Side-chain swaps in a minibinder against bacterial spermidine synthase

The starting design is a 72-residue minibinder that lays an N-terminal loop and two helices against bacterial spermidine synthase. All structures and binding effects described here are computed predictions, not measurements.

Starting design: ERELRTYDDDDDDDYLAFLRHMVNQSGKFLARELRRGRRNGRRPSDRYIARYLYYLNDYREFRPLVRRRRRR

Target: MRARFEELDWRETPMGELSLRRRVEPSLKVDVYEVKLGDEFLMSSLFTVAEIELARLGLAAATGTGLDVVVGGLGLGYTARAALADERVDRLLVVEALDAVIDWHQRELLPHADELTGDGRTGFVNGDFFALAADPRGFDPATPGRRFDAVLLDVDHSPRHVLHPSHAAFYTPDGLRALAAHLHPGGVFALWSNDPPDEQFTAVLGEVFTDVAAHVVSFPNHLQDRDSSNTVYTARTR

In silico complex, binder last:
Amino acid sequence: MRARFEELDWRETPMGELSLRRRVEPSLKVDVYEVKLGDEFLMSSLFTVAEIELARLGLAAATGTGLDVVVGGLGLGYTARAALADERVDRLLVVEALDAVIDWHQRELLPHADELTGDGRTGFVNGDFFALAADPRGFDPATPGRRFDAVLLDVDHSPRHVLHPSHAAFYTPDGLRALAAHLHPGGVFALWSNDPPDEQFTAVLGEVFTDVAAHVVSFPNHLQDRDSSNTVYTARTR
Amino acid sequence: ERELRTYDDDDDDDYLAFLRHMVNQSGKFLARELRRGRRNGRRPSDRYIARYLYYLNDYREFRPLVRRRRRR
Repeated sequence: MRARFEELDWRETPMGELSLRRRVEPSLKVDVYEVKLGDEFLMSSLFTVAEIELARLGLAAATGTGLDVVVGGLGLGYTARAALADERVDRLLVVEALDAVIDWHQRELLPHADELTGDGRTGFVNGDFFALAADPRGFDPATPGRRFDAVLLDVDHSPRHVLHPSHAAFYTPDGLRALAAHLHPGGVFALWSNDPPDEQFTAVLGEVFTDVAAHVVSFPNHLQDRDSSNTVYTARTR
Repeated sequence: ERELRTYDDDDDDDYLAFLRHMVNQSGKFLARELRRGRRNGRRPSDRYIARYLYYLNDYREFRPLVRRRRRR
């Protein structure tokens, strides 16, 4: 039997102490993975439905085959692996700001990491998604100007609650126009948000994209004895 | 580089102390997010509440087991 709790990695970073941890959730009897950075609880596998649905809903809006996909935010890998489950995906580029997170997948410290790192379609970019979105050269440093069929983004808490002030410019019409330039015509932008559908942000998306939708994704929350929900926005370039 | 923490079935006292620490840390984080949300008119994320409860519930269930063993 595995230990009740295991710290899988710990390192000092310029932003603080970073650790990856595994603990058995006592009522469901499943492993829960958790990342802390200093006093911040950055991410957890306690709930994964919305991260998986981000990929499913985003790619469901995409048309054609041989899809070239960007995932913004690797995290614990749920969105990226869900994207690879779509047989239409030809290439997956995963952008992650924290090199340690990429390293954890490559070292197979996370469950099913081999499904991601062992897939020949997967490439990693250690970089700031928002800086790359604003850069005319785009997300792939090796291939400046490369365009994509879908961009699936799960970094900030919501369009109004960003992890860093420098991200705020992305959630404006000008920021989204810069993103749209990295998509093929008819390409999809999909965004995870912790918050309920935001009509102001939906309107901002509509200034740049067409077919804008806000999907409420419900999931069981056994700890609060009710369902919880997140939002996935989808939008298409013209 | 410090040693990685591990707690198994033989580390009940250490695990209880760890759970107490994590309840405190997750509670402080939740309190900070509650204050931030009040400034912005937002409810705290269910993910943060659930994380706090995730540690609190385990601590509350585990503490009686450790105390019973100490009385032996």

The binder's opening loop pairs, backbone to backbone, with the target strand from Arg4 to Glu7. Helix 1 runs from target Phe5 to target Phe41. Helix 2 reaches from the target's Phe47, Trp192 and Leu223 across to its Arg23 and Pro26. Each step swaps one or more binder residues in the template, meaning the best design so far, and is judged against it.

1. Tyr7Leu + Ala50Pro + Asn57Ser. In the loop, Tyr7 pairs with the target strand and rests on its Phe5. In helix 2, Ala50 sits against target Phe47 and Leu223, and Asn57 grazes that same leucine. The predicted loss is large, and the template stays. No reliable bound arrangement emerges. Proline, lacking a backbone NH, may disrupt helix 2, though the other swaps could contribute.

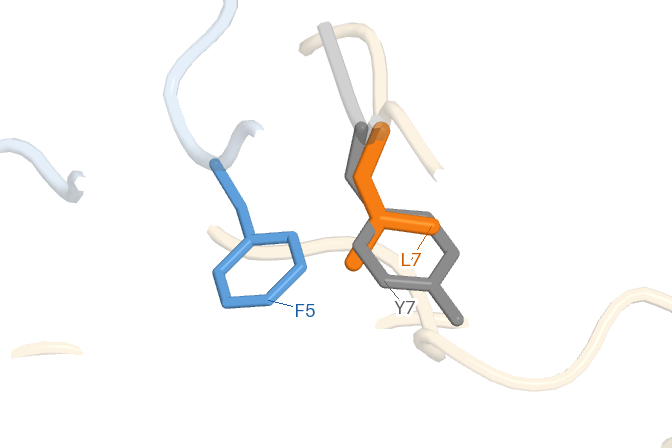
Tyr7Leu beside target Phe5, with the old side chain in gray, the new one in orange and the target in blue. In every panel, a dashed line is a polar contact in that particular model; only those that persist from model to model count as bonds in the text.

2. Leu19Phe + Phe29Glu. Both lie in helix 1, where Leu19 brushes target Arg23 and Phe29 covers target Glu40 and Phe41. This variant ranks far worse and is dropped. It cannot be placed on the target with confidence. A carboxylate facing an acidic patch is a plausible cause, but so is the added bulk at position 19.

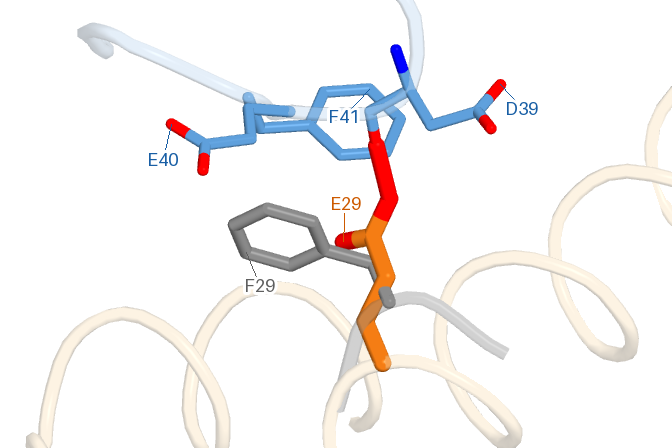
Phe29Glu with target Asp39, Glu40 and Phe41.

3. Arg51Tyr. Arg51, in helix 2, leans on target Phe41 and hydrogen-bonds to its backbone. The modelled interaction gets stronger, and this design becomes the template. Tyr51 gives up the hydrogen bond but stays against the phenylalanine, suggesting that a rigid aromatic ring suits this spot better than a flexible, charged chain.

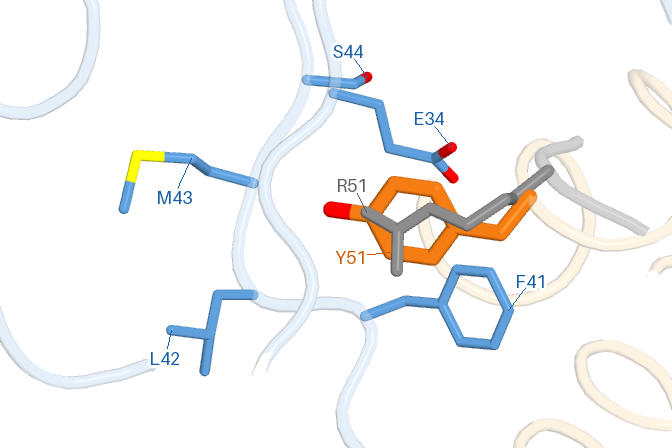
Arg51Tyr with target Glu34 and Phe41 through Ser44.

4. Tyr15Trp + Phe18Asp + Leu53Glu. In helix 1, Tyr15 touches target Arg4, Phe5 and Arg23, and Phe18 also meets target Phe5. Leu53, in helix 2, lies on target Leu223. The result is a much poorer predicted binder and is discarded. No dependable model of the complex results. Charging two hydrophobic contact positions is probably costly, although no single swap can be blamed.

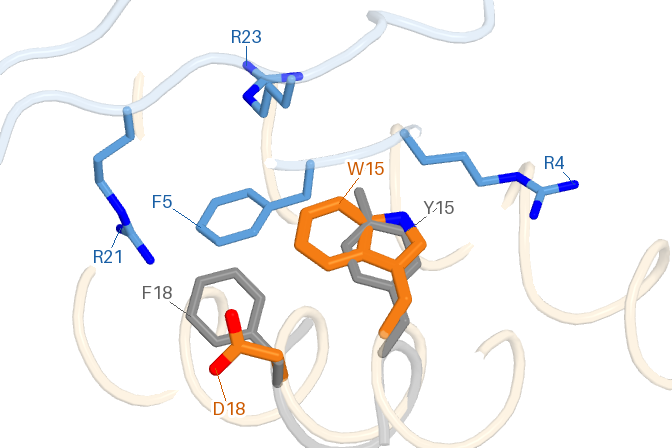
Tyr15Trp + Phe18Asp near target Arg4, Phe5, Arg21 and Arg23.

5. Met22Glu + Gln25Glu. On helix 1, Met22 lies among target Arg21, Lys36 and Phe41, while Gln25 hydrogen-bonds to that lysine and touches that phenylalanine. The predicted effect is positive, and both swaps enter the template. Glu22 forms salt bridges with target Arg21 and Lys36, whereas Glu25 sits near the like-charged target Asp39. Charge pairing at position 22 is the likelier source of the gain, but neither swap is tested alone.

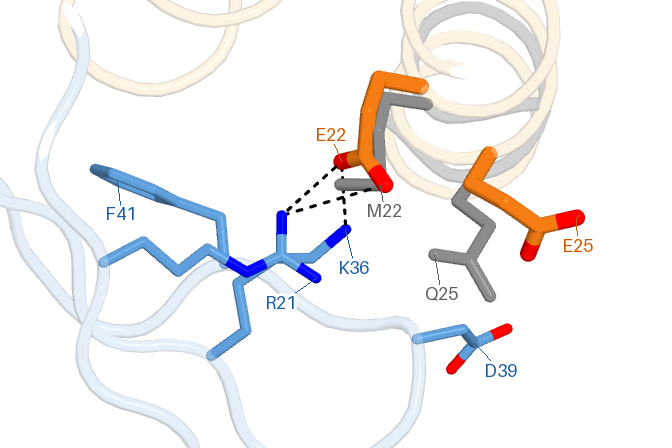
Met22Glu + Gln25Glu among target Arg21, Lys36, Asp39 and Phe41.

6. Ser45Pro + Phe62Gln. Ser45, just before helix 2, hydrogen-bonds to target Asn194, and Phe62, late in that helix, rests on target Arg4. The pair ranks worse, leaving the template unchanged. Pro45 touches the asparagine without a hydrogen bond, Gln62 hardly reaches the arginine, and binder Arg42 lets go of target His161. Losing an aromatic face against arginine may matter, though the two effects are not separated.

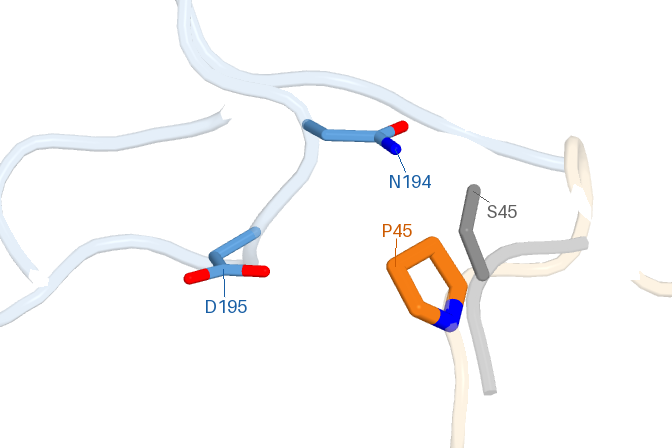
Ser45Pro beside target Asn194 and Asp195.

7. Leu53Phe. Leu53 makes an aliphatic contact with target Leu223. The modelled interaction gets weaker, so leucine stays. Phe53 settles against target Gln224 instead, and binder Tyr54 loses its contact with target Glu34. The larger ring seems to fit this spot less well and may nudge its neighbour.

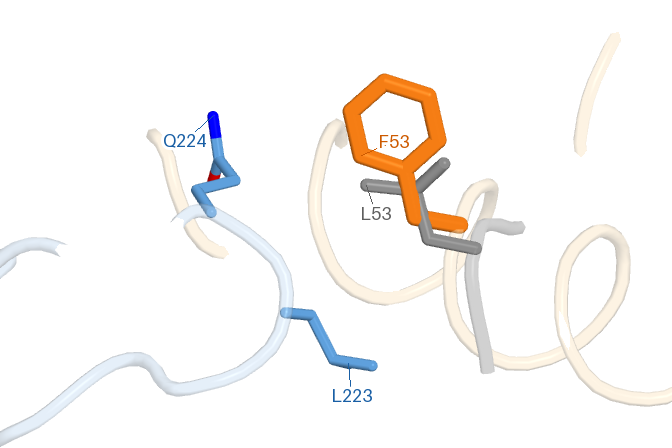
Leu53Phe with target Leu223 and Gln224.

8. Asp58Leu. Asp58, in helix 2, lies against target Arg23 and Pro26 and forms a salt bridge with the arginine. A large predicted loss follows, and the template is unchanged. Leu58 touches the same residues but cannot pair with the charge, and binder Arg32 also loses its bridge to target Glu40. In this template, apparently, nothing makes up for the missing acid.

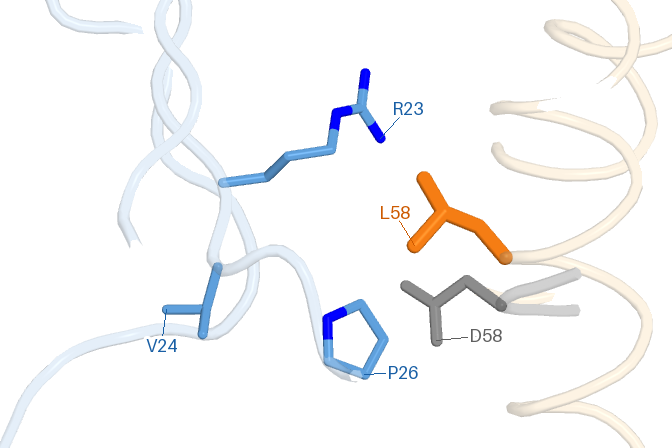
Asp58Leu with target Arg23, Val24 and Pro26.

9. Asn57His + Phe62Gln. Asn57 only skims target Leu223, while Phe62 lies along target Arg4. The design ranks far worse and is set aside. His57 hydrogen-bonds to target Ser27 and Gln62 to target Arg4, but binder Arg32 and Arg47 lose bonds to target Glu40 and the backbone of target Phe47, respectively. The new polar contacts seem not to repay what is disturbed.

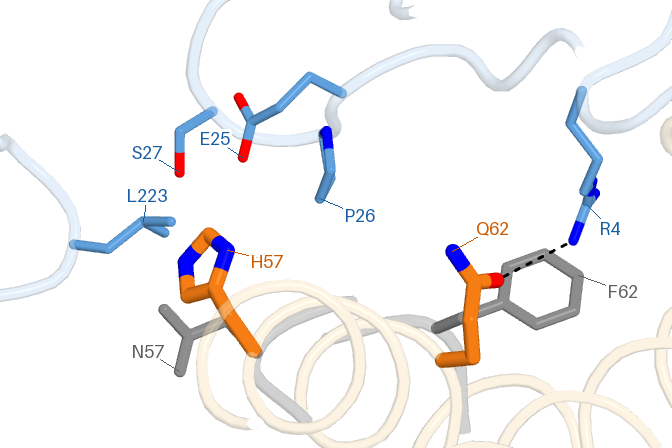
Asn57His + Phe62Gln with target Arg4, Glu25, Pro26, Ser27 and Leu223.

10. Arg42Glu. From the loop between the helices, Arg42 hydrogen-bonds to target His161 and pairs with target Asp195. Predicted binding is essentially unchanged, and the swap is not kept. Glu42 makes only glancing contact with target Arg160, while binder Arg36 takes over at the histidine. That substitute may explain why the charge reversal is tolerated.

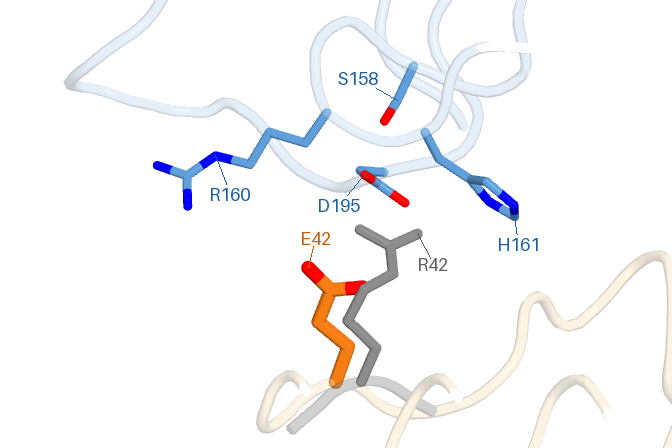
Arg42Glu near target Ser158, Arg160, His161 and Asp195.

11. Asp8Ala + Leu19Trp + Arg47Tyr. Asp8 makes a backbone hydrogen bond to target Arg4, and Leu19 just reaches target Arg23. Arg47, early in helix 2, contacts target Phe47, Trp192 and Asn230 and pairs with target Glu51. The predicted effect is strongly negative, so the template stands. Ala8 keeps little contact, Trp19 rests on target Arg23, and Tyr47 turns to target Leu42. Losing the Arg47 network is a likely cause, though it is not isolated.

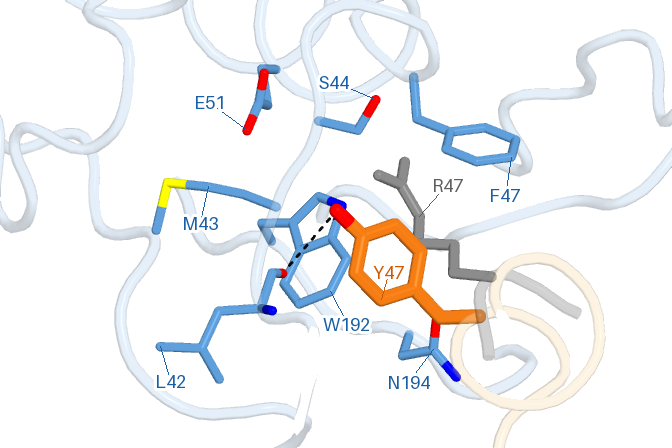
Arg47Tyr amid target residues including Leu42, Phe47, Glu51 and Trp192.

12. Asn57His. Asn57, with its faint contact to target Leu223, is now swapped alone. This gives a far poorer predicted binder, which is dropped. His57 only brushes target Glu25 and Ser27, while binder Arg47 leaves target Phe47 and binder Arg32 loses its salt bridge. Local contacts do not explain so large a loss, but this swap could by itself account for step 9.

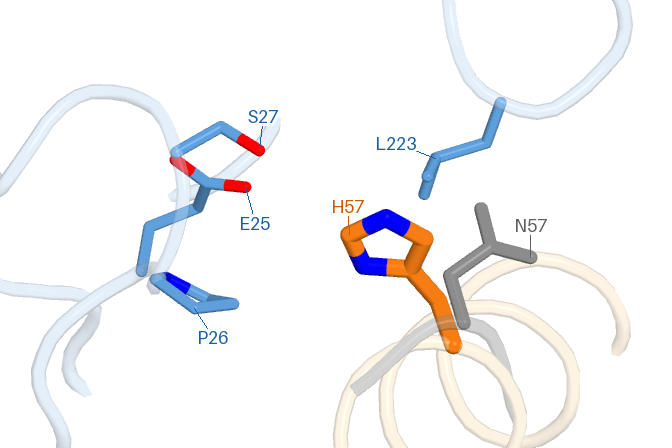
Asn57His with target Glu25, Pro26, Ser27 and Leu223.

13. Ser45Pro + Ala50Ile + Asp58Leu. Ser45 bonds to target Asn194, Ala50 meets target Phe47 and Leu223, and Asp58 pairs with target Arg23. The combination brings a predicted gain and becomes the template. Pro45 nestles against target His157, His161 and Asn194, Ile50 against target Phe47, and Leu58 against target Arg23 and Pro26. Binder Glu22 trades its bridge to target Lys36 for one to target Arg23, perhaps supplying the compensation missing in step 8. Ala50Ile is the only swap not seen before, but it cannot be credited separately.

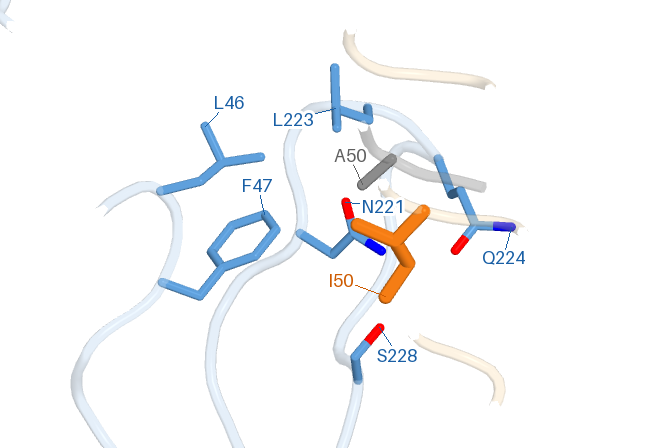
Ala50Ile amid target residues including Leu46, Phe47 and Leu223.

14. Tyr7Val. Tyr7 pairs with the backbone of target Arg4 and Phe5 and lies against the latter. The modelled interaction gets much weaker, and tyrosine stays. Val7 keeps these contacts, but binder Tyr15 loses its hold on target Phe5 and Arg23, and binder Tyr54 leaves target Val32. The ring at position 7 may organize the surrounding aromatic cluster, which would also fit the result with leucine in step 1.

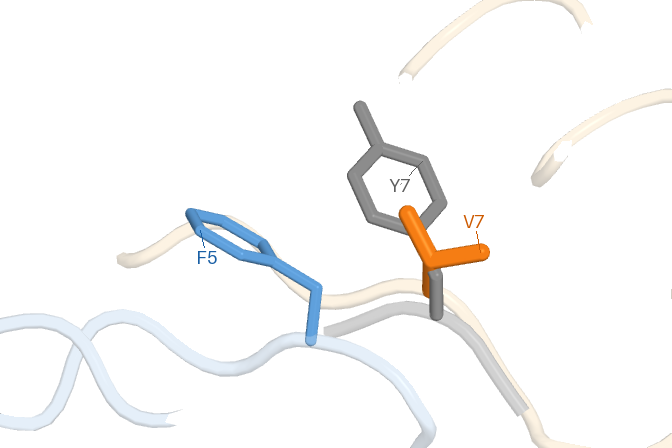
Tyr7Val beside target Phe5.

15. Phe29Leu + Arg32Glu + Tyr55His. Phe29 lies over target Asp39 and Glu40, and Arg32 pairs with that aspartate. Tyr55, in helix 2, hydrogen-bonds to target Glu34 and touches target Phe41. The variant ranks about level with the template and is not adopted. Leu29 and His55 both contact target Phe41, Glu32 finds no lasting partner, and binder Glu25 gains a bridge to target Lys36. Gains and losses may simply cancel.

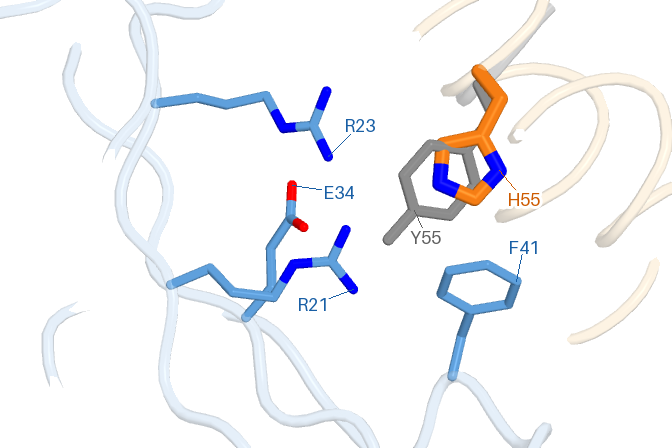
Tyr55His with target Arg21, Arg23, Glu34 and Phe41.

The best design is the template from step 13, carrying Met22Glu + Gln25Glu + Ser45Pro + Ala50Ile + Arg51Tyr + Asp58Leu. It ranks far better than the start, and its interface is predicted with confidence.

Final design: ERELRTYDDDDDDDYLAFLRHEVNESGKFLARELRRGRRNGRRPPDRYIIYYLYYLNLYREFRPLVRRRRRR

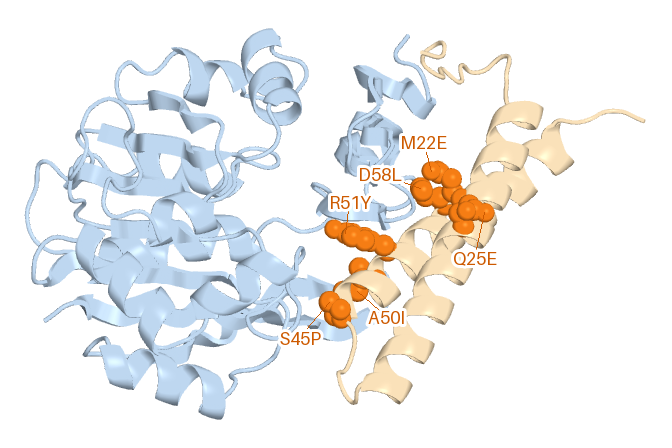
The final complex, with the target in pale blue, the binder in pale orange and side chains that differ from the start as orange spheres.

The predictions favor aromatic side chains around the target's Phe5 and Phe41. Binder Tyr7, Tyr15 and Phe18 gather on the first, beside the backbone pairing, and binder Tyr51 and Tyr55 on the second. Single swaps support tyrosine at positions 7 and 51 most directly. The predictions also favor an acid facing target Arg21 and Arg23, a role binder Glu22 fills in the final design. Along helix 2 and its approach, they favor Leu53, Asn57 and the nonpolar set Pro45, Ile50 and Leu58 taken together.

Changes to avoid, by the same predictions, are valine at binder position 7, phenylalanine at 53, histidine at 57, and removing Asp58 when no other acid pairs with target Arg23. Proline at 50, tyrosine at 47 and acids at 18, 29 or 53 are suspect, but appear only in combined swaps. Position 42 tolerates a charge reversal, as does position 32 alongside its companion swaps, so not every modelled salt bridge needs preserving.